# An antibody Fv at the tryptophan site of YjbR

A tryptophan on a helix near the N terminus of YjbR, a protein from Micrococcales, offers a broad aromatic surface amid largely charged neighbours. The antibody Fv variants compared here are directed at this site. Every statement about binding is an inference from computed structures, with no measurement behind it.

Target sequence: MTGEQRWRDVEDLLASLEGVRLHQDPRGRRWCVRGRLVARQIDEATLLVRATPERREALLSRWPTTFSVRPELEAHAKVLADVVEGDLDAVRSSLREAWELQRGDA

Starting Fv: VH: EVQLVESGAEVKKPGSSVKVSCKASGYISRFASNHWVRQAPGQGLEWMGGIIPFFGLTYYAQKFQGRVTITADESTSTAYMELSSLRSEDTAVYYCARYRRRRLKLKFVWGQGTTVTVSS VL: QSALTQPASVSGSLGQSVTISCTGTSSDVGDFKYLSWYQQHPGKAPNLMIYETNRQSGVSNRFSGSKSGNTASLTISGLQAEDEADYYCSSYLVWLLIVFGGGTKLTVL

The two are predicted to dock like this:
């Protein structure tokens, strides 16, 4: 798949998740459910995805070229995901998990 | 290798508009952003705004909001910047720039600059 | 929107080192901020030298970048006459918003 096709696939997935809304402003694109962040586009290839510290560790361990964390994120429950060159199935799974986490009381 | 070629120098009267073009020769990723930066004589660099057509994103610096329009024609690999209601303070060199950031790598190209002179 | 503060000028002697600072203000901390350094000679377009701490292809290893907190630094060692130019820091706050510092004129004595 091209990077363009991969972005469309991820966008379609996010739009299919119940209650997810896209917000667009000078900070970029953000997908939220119930006002809580699921994912935020950081650049042309990268999503910042909500993840518990424990899940982040697992993602980094299993897919070390797909997921990363910058030093300023270490105290936060978030992980960086490479949409364009990473494992797309892993990225998609991380997005569904972020949605489950952020949809709350369900 | 990619080169950006901007349209030629312009002399404009106050109150008019100018539209500068920026054509890419060679392949540029559709994820690349297109930016406009100006520099008045003896002054620093000033970002005006940018566009990424693939994501449908366009943003303008607050100073230029309402006077600048940035567009792109992907079929011709050309970006445009139009600045309206010109005044003498808009006399500057206008650069287009295209860049793509992935992780910690940056590919960045500048046009040669377009001189716009606003005088009566 | 954040502002980047640079000294207006710095100077150094041939063969010495000089450091140019660039300090962000306001709510720059915690967002994905990618700092860059540009060199500009008179009458020419700016040239990207450093992205974060990574030198661009063809840039001498005499140029190095560092970042601590809200301050980035460009260090030029072994100063040469051709290093005399204007230097701009820039921040890529979000992937479309670019902020430039006011620029620093480097004089080589």
């Amino acid at each position: 798949m091209t990077g363009e096709q991969r972005w469309r696939d991820v966008e379609d997935l996010l739009a299919s998740l119940e209650g997810v809304r896209l917000h667009q402003d000078p900070r970029g694109r953000r997908w939220c459910v119930r006002g809580r962040l699921v994912a935020r586009q950081i650049d042309e290839a990268t999503l910042l995805v909500r993840a518990t510290p424990e899940r982040r560790e697992a993602l980094l361990s299993r897919w070390p070229t797909t997921f990363s964390v910058r030093p300023e994120l270490e105290a936060h429950a978030k992980v960086l995901a490479d949409v364009v060159e990473g494992d797309l199935d892993a990225v998609r799974s991380s997005l569904r998990e972020a949605w489950e986490l952020q949809r709350g009381d369900a | 290798e990619v080169q950006l070629v901007e349209s030629g120098a312009e002399v404009k009267k106050p109150g008019s508009s100018v539209k500068v073009s920026c054509k890419a020769s060679g392949y540029i990723s559709r994820f690349a952003s297109n930016h406009w930066v100006r520099q008045a004589p003896g002054q620093g660099l000033e970002w005006m705004g940018g566009i990424i057509p693939f994501f449908g994103l366009t943003y303008y610096a607050q100073k230029f909001q309402g006077r600048v329009t940035i567009t792109a024609d992907e079929s011709t690999s050309t970006a445009y910047m139009e600045l309206s209601s010109l005044r003498s303070e808009d006399t500057a060199v206008y650069y287009c720039a295209r860049y793509r950031r992935r992780r910690l790598k940056l590919k960045f190209v500048w046009g040669q600059g377009t001189t716009v002179t606003v005088s009566s | 929107q954040s502002a980047l503060t640079q000294p207006a000028s710095v100077s150094g002697s041939l063969g010495q080192s000089v450091t140019i600072s660039c300090t962000g203000t306001s709510s720059d901390v915690g967002d994905f901020k990618y700092l860059s350094w540009y060199q500009q000679h008179p009458g020419k377009a700016p040239n990207l030298m450093i992205y974060e701490t990574n030198r661009q292809s063809g840039v001498s290893n005499r140029f190095s970048g560092s970042k601590s907190g809200n301050t980035a630094s460009l260090t030029i060692s072994g100063l040469q006459a051709e290093d005399e130019a204007d230097y701009y820091c820039s921040s890529y706050l979000v992937w479309l918003l670019i902020v430039f510092g006011g620029g620093t004129k480097l004089t080589v004595l």

Heavy- and light-chain residues carry the prefixes H: and L:, and target residues carry none. Numbering runs sequentially along each chain and follows no antibody scheme. Each trial is built on and compared with the best design so far, called the baseline.

## The CDR3 loops and the strand around Ile42

Trial 1 combines H:Leu57Ile in CDR-H2 with L:Trp95Leu in CDR-L3. The original leucine grazes Gln24 and Arg29, while the tryptophan lies along Gln41, Ile42, Asp43 and Glu44. The variant ranks lower than the starting design. Its complex cannot be modelled reliably, and the effects of the two substitutions cannot be separated here.

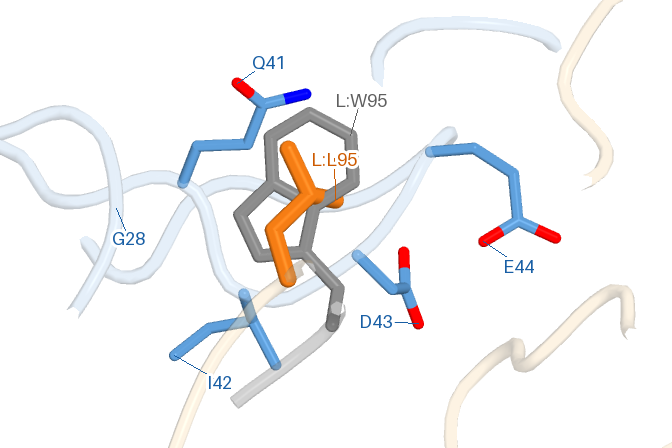
L:Trp95Leu beside Gln41 to Glu44, with the old side chain in gray, the new one in orange and target residues in blue. The close-ups each come from a single predicted structure, whose polar contacts are dashed; the text goes by what most predictions agree on, which may be fewer bonds.

Trial 2 makes H:Tyr99Gly in CDR-H3, where the tyrosine has no consistent contact with the target. This design is expected to be a far stronger binder and becomes the baseline. The glycine makes no lasting contact either, but H:Arg102 now meets Ala45 and forms a salt bridge with Asp82. H:Arg101 stops packing against Asp43, and L:Val94 replaces L:Leu97 against Pro26. The benefit is presumably indirect: exchanging a bulky ring for a flexible residue may let the loop place its arginines better.

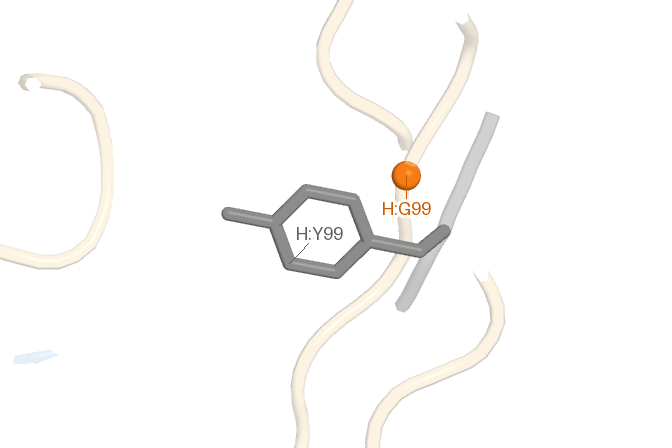
H:Tyr99Gly, with no target residue near enough to be drawn.

Trial 3 pairs L:Val94Leu with L:Trp95Phe. In the baseline, the valine rests against Pro26 and Arg27, and the tryptophan covers the strand from Gln41 to Asp43. The ranking is essentially unchanged, so the baseline stays. L:Leu94 retains only Arg27, whereas L:Phe95 covers the same strand residues, suggesting that the full indole is dispensable.

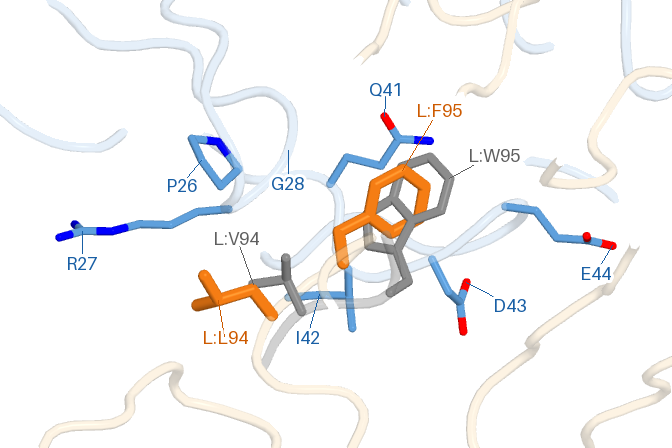
L:Val94Leu and L:Trp95Phe near Pro26, Arg27 and Gln41 to Glu44.

In trial 4, L:Tyr34Glu replaces a CDR-L1 tyrosine that lies against Arg70 and hydrogen-bonds to it, and L:Trp95Asn replaces the ring over the strand. A weaker binder is expected. The glutamate forms a salt bridge with Arg70, but the asparagine only brushes Gln41, and H:Phe54 loses its backbone hydrogen bond to Arg8. Lost nonpolar packing may outweigh the new charge pair, although either substitution could be responsible.

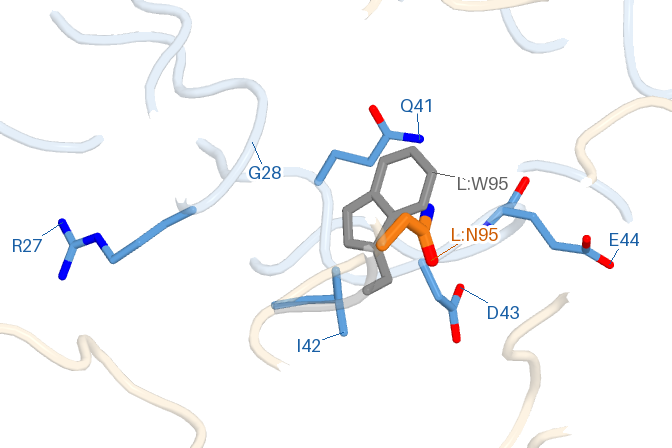
L:Trp95Asn with Arg27, Gly28 and Gln41 to Glu44.

Trial 5 applies L:Trp95Leu alone, again removing the indole from Gln41, Ile42 and Asp43. The design ranks far higher, and the substitution is carried forward. Leucine keeps Gln41 and Asp43, while L:Val94 shifts from Pro26 to Ile42. A compact hydrophobic side chain may let CDR-L3 settle more comfortably against the strand. Trial 1 contained the same leucine, so its result probably reflects the accompanying H:Ile57, the tyrosine then at H:99, or both.

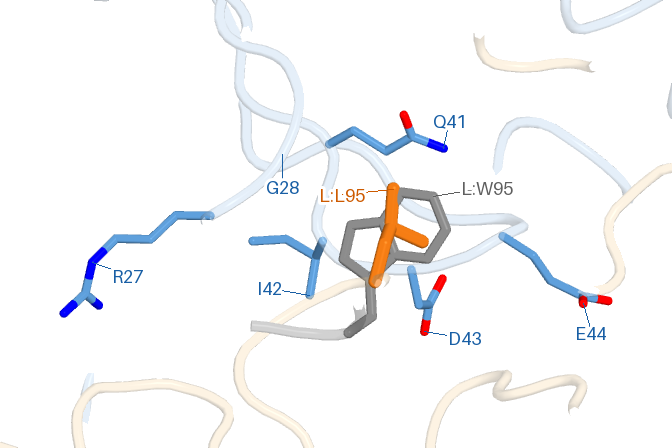
L:Trp95Leu with Arg27, Gly28 and Gln41 to Glu44.

## The Trp7 helix and the Arg70 patch

Trial 6 introduces H:Phe55Ile in CDR-H2, where the ring sits among Trp7, Arg29, Gln41 and Glu44. The variant is expected to be a much weaker binder. No dependable binding geometry emerges, so the cause is uncertain, but a β-branched side chain is plausibly a poor replacement for a flat ring against Trp7.

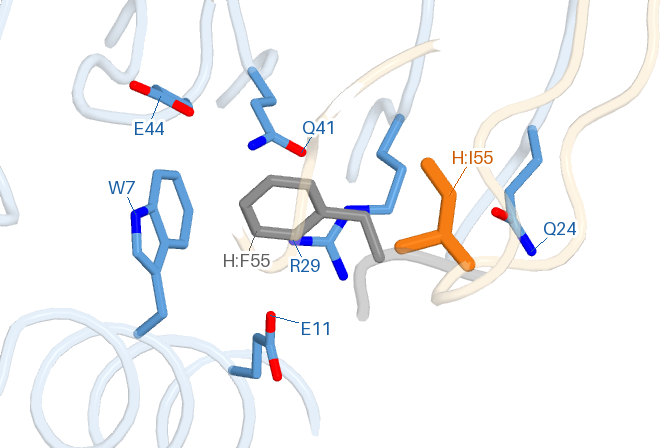
H:Phe55Ile among Trp7, Arg29, Gln41 and Glu44.

In CDR-H1, H:Phe31 touches Gly3, Glu4 and Trp7 on the helix, as well as Glu44. With H:Phe31Leu, trial 7 ranks far lower. Leucine keeps the other partners but no longer reaches Gly3, and CDR-H3 loses both the H:Arg102 salt bridge to Asp82 and the H:Arg103 backbone hydrogen bond to Asp43. Glycine leaves the helix backbone exposed, and a phenyl ring probably covers that surface better.

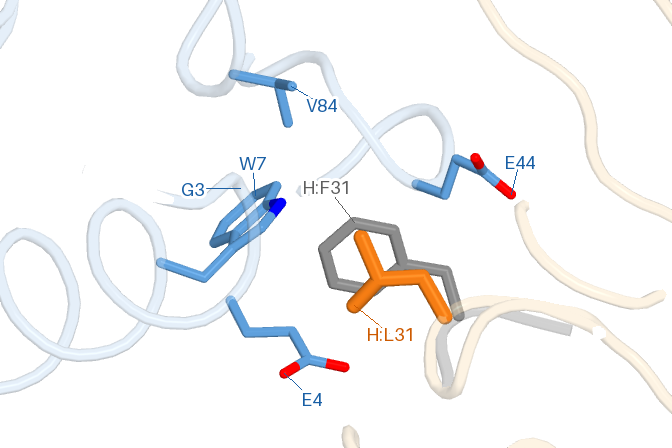
H:Phe31Leu beside Gly3, Glu4, Trp7 and Glu44.

Trial 8 makes L:Phe32Val in CDR-L1, whose ring spans a mostly hydrophobic patch of Ile42, Leu48, Arg70, Leu73 and Leu80. The expected result is a much weaker binder. Valine loses Leu48 and Leu80, and Arg70 gains a salt bridge with L:Glu52 but also comes near the like-charged L:Lys67. With the surrounding loops as they stand, the shorter side chain seems to leave the patch underfilled.

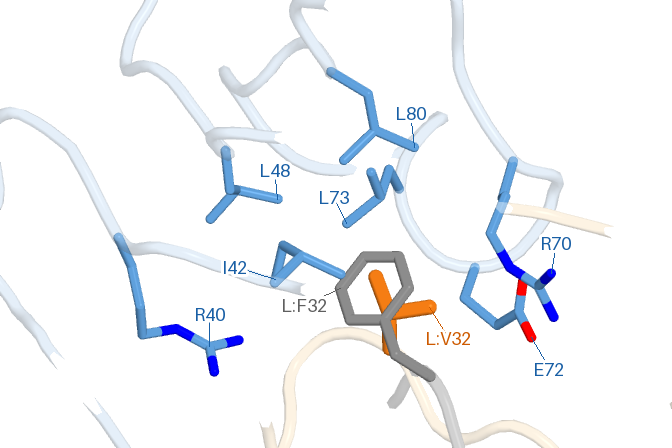
L:Phe32Val facing Ile42, Leu48, Arg70, Leu73 and Leu80.

Trial 9 combines L:Phe32Val, at the same patch, with H:Lys105Arg, at a CDR-H3 position lacking any regular target contact. It too ranks far below the baseline. Valine now touches only Arg70 and Leu73, and the new arginine finds no steady partner, so it apparently does little to offset the missing ring.

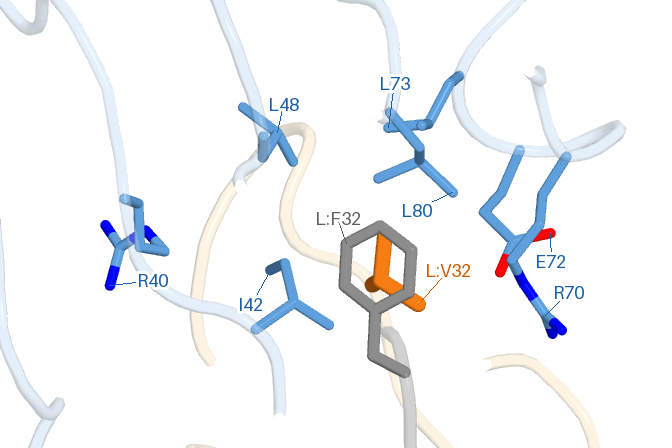
L:Phe32Val with Ile42, Arg70, Leu73 and nearby target residues.

## The rim at Glu4 and Gln24

Trial 10 joins H:Arg30Tyr in CDR-H1 with H:Arg100Lys in CDR-H3, replacing arginines that form salt bridges with Glu4 and Glu44, respectively. The pair ranks lower. Each new side chain still touches its glutamate, but neither forms a salt bridge, even though lysine keeps the positive charge. Lost charge pairing is the likely cost, though its division between the positions is unknown.

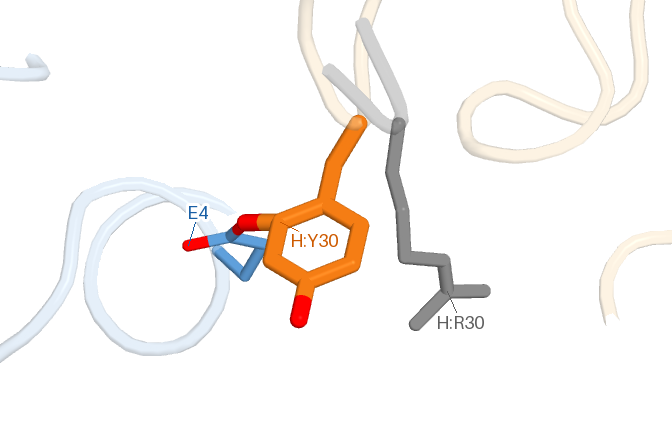
H:Arg30Tyr next to Glu4.

Trial 11 isolates H:Leu57Ile, at a leucine that now rests against Gln24 and Arg29. This variant is expected to be a weaker binder. Isoleucine retains Arg29 but loses Gln24, suggesting that branching closer to the backbone fits this edge less well despite the identical mass.

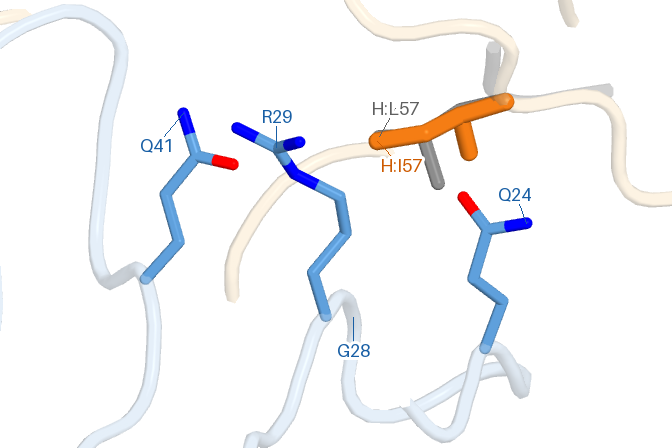
H:Leu57Ile near Gln24, Gly28, Arg29 and Gln41.

## The helical surfaces and the Arg27 loop

In trial 12, H:Phe31Tyr adds a hydroxyl to the ring that meets Gly3, Glu4, Trp7 and Glu44. The design ranks much lower. Tyrosine stays against Trp7 and Glu44, but hydrogen bonds to the backbone of Gly3 and Glu4 replace the packing there. These bonds may not repay the cost of desolvating and accommodating the hydroxyl. Together with the leucine result, this points to a preference for a nonpolar ring.

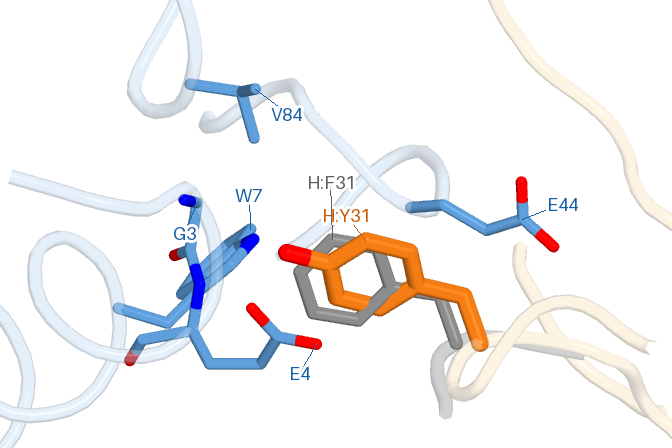
H:Phe31Tyr beside Gly3, Glu4, Trp7 and Glu44.

Trial 13 places L:Phe32Leu at the ring covering Ile42, Leu48, Arg70, Leu73 and Leu80. The prediction is for a weaker binder. The new side chain touches Ile42, Arg70 and Glu72 but misses the target's leucines, and L:Val94 parts from Ile42. The penalty is milder than for valine on this baseline, perhaps because leucine preserves more of the ring's bulk.

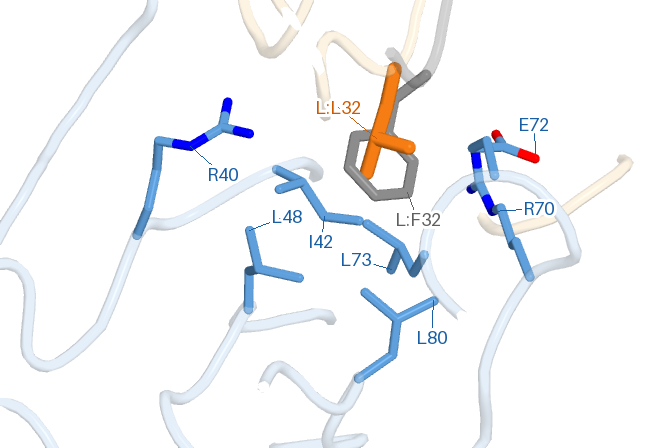
L:Phe32Leu with Ile42, Leu48, Arg70, Glu72, Leu73 and Leu80.

H:Phe54 in CDR-H2 lies against Glu4, Trp7 and Arg8, and its backbone hydrogen-bonds to Arg8. Trial 14, H:Phe54Lys, ranks far lower. The Fv cannot be placed with confidence, leaving no contacts to interpret. A flexible cation would plausibly cover Trp7 poorly and be unwelcome beside Arg8.

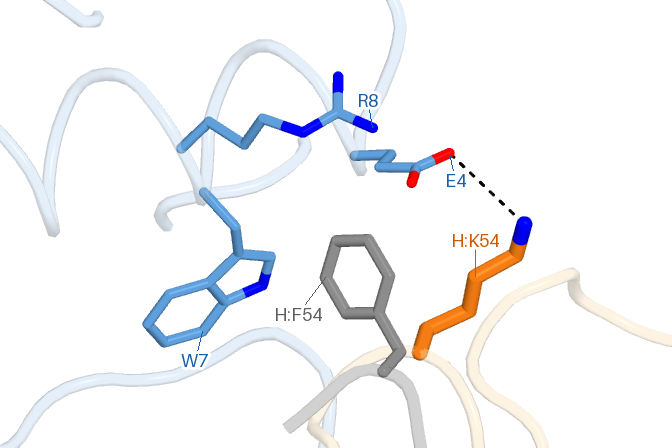
H:Phe54Lys beside Glu4, Trp7 and Arg8.

Trial 15 combines L:Phe32Val, at the hydrophobic patch by Arg70, with L:Val94Gly, which removes a side chain touching Arg27 and Ile42. The design is expected to be a stronger binder, and both substitutions enter the baseline. L:Val32 touches only Arg70 and Leu73, and the glycine merely skims Arg27 and Ile42. However, L:Leu95 gains contact with Ile42 and a backbone-to-backbone hydrogen bond with Arg27. Because L:Phe32Val alone ranks far lower on the same baseline, the glycine accounts for the reversal, perhaps by letting CDR-L3 approach more closely. Its effect alongside L:Phe32 is untested.

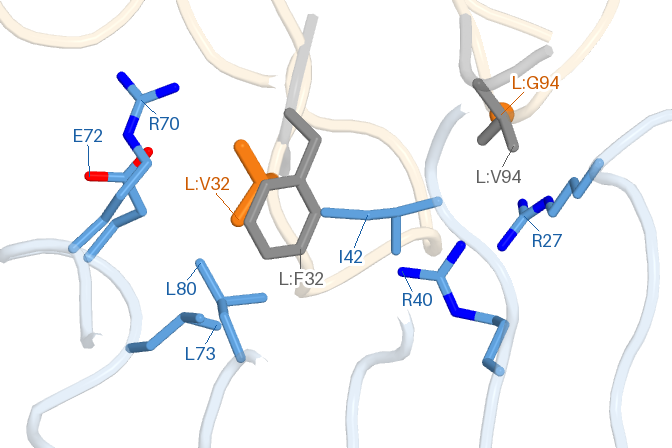
L:Phe32Val and L:Val94Gly with Arg27, Ile42, Arg70 and Leu73.

Trial 16 applies H:Phe31Leu to this new baseline, in which the ring still meets Gly3, Glu4, Trp7 and Glu44. The variant ranks lower. Leucine holds only Glu4 and Trp7. Glu44 gains a backbone hydrogen bond from H:Arg101 but loses its salt bridge with H:Arg100 and its packing with H:Phe55 and H:Arg102, so the ring may help organise the heavy chain around it.

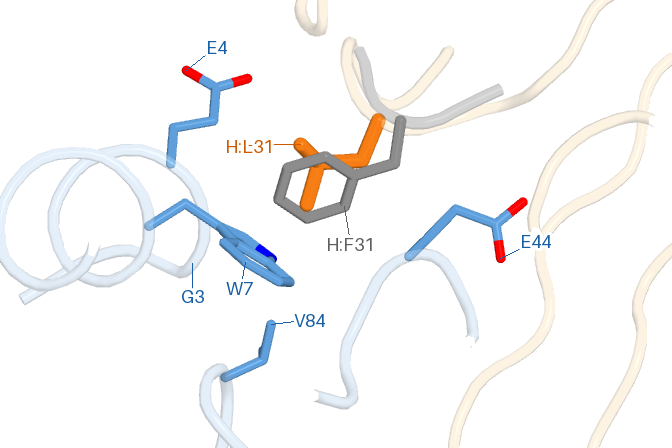
H:Phe31Leu with Gly3, Glu4, Trp7, Glu44 and Val84.

Trial 17 makes H:Phe54Gln, replacing the ring against Glu4, Trp7 and Arg8 with a neutral amide. A far weaker binder is expected. Glutamine retains only Glu4, and across the interface L:Tyr34 loses its hydrogen bond to Arg70 and L:Leu95 leaves Ile42. Since neutral and charged replacements both fare poorly, the missing hydrophobic ring is the likeliest common cause.

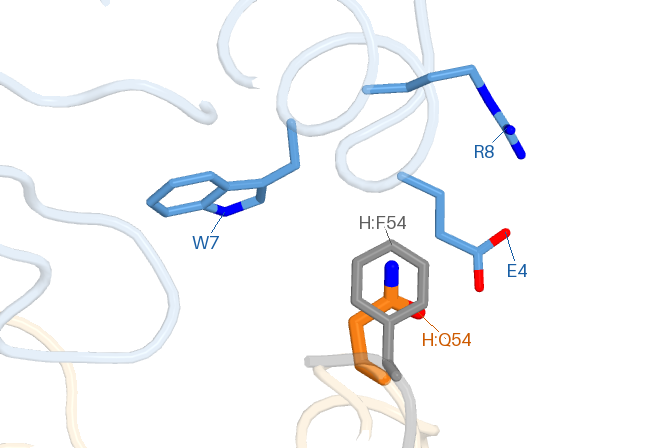
H:Phe54Gln beside Glu4, Trp7 and Arg8.

## The interface as a whole

The best design is that of trial 15, which carries H:Tyr99Gly, L:Phe32Val, L:Val94Gly and L:Trp95Leu. It ranks far higher than the start, and its interface is predicted with confidence.

Final Fv: VH: EVQLVESGAEVKKPGSSVKVSCKASGYISRFASNHWVRQAPGQGLEWMGGIIPFFGLTYYAQKFQGRVTITADESTSTAYMELSSLRSEDTAVYYCARGRRRRLKLKFVWGQGTTVTVSS VL: QSALTQPASVSGSLGQSVTISCTGTSSDVGDVKYLSWYQQHPGKAPNLMIYETNRQSGVSNRFSGSKSGNTASLTISGLQAEDEADYYCSSYLGLLLIVFGGGTKLTVL

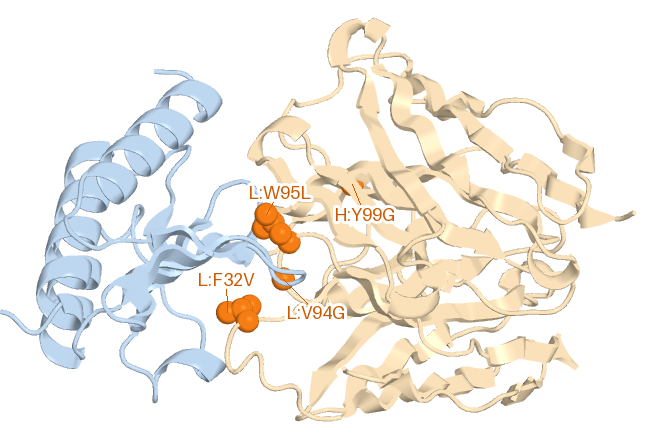
The final complex, with the target in pale blue, the Fv in pale orange and side chains that differ from the start as orange spheres.

Above all, the predictions favor phenylalanines at H:31, H:54 and H:55, gathered around Trp7, with leucine at H:57 reaching Gln24. Beside this core, they favor arginines facing acidic residues: H:Arg30 with Glu4, H:Arg100 with Glu44, and H:Arg102 with Asp82 and Glu85. The first two are tested only together, and the third is supported by modelled contacts alone. In the light chain, the preferred design sets a compact hydrophobic residue, L:Leu95, against Gln41 to Asp43 and keeps L:Tyr34 on Arg70.

Glycine is favored at H:99 and, alongside L:Val32, at L:94, probably because it helps neighbouring residues reach the target. The substitutions the predictions disfavor are aliphatic or polar replacements of the rings around Trp7, even tyrosine at H:31, along with isoleucine at H:57 and a smaller side chain at L:32 while L:94 remains valine.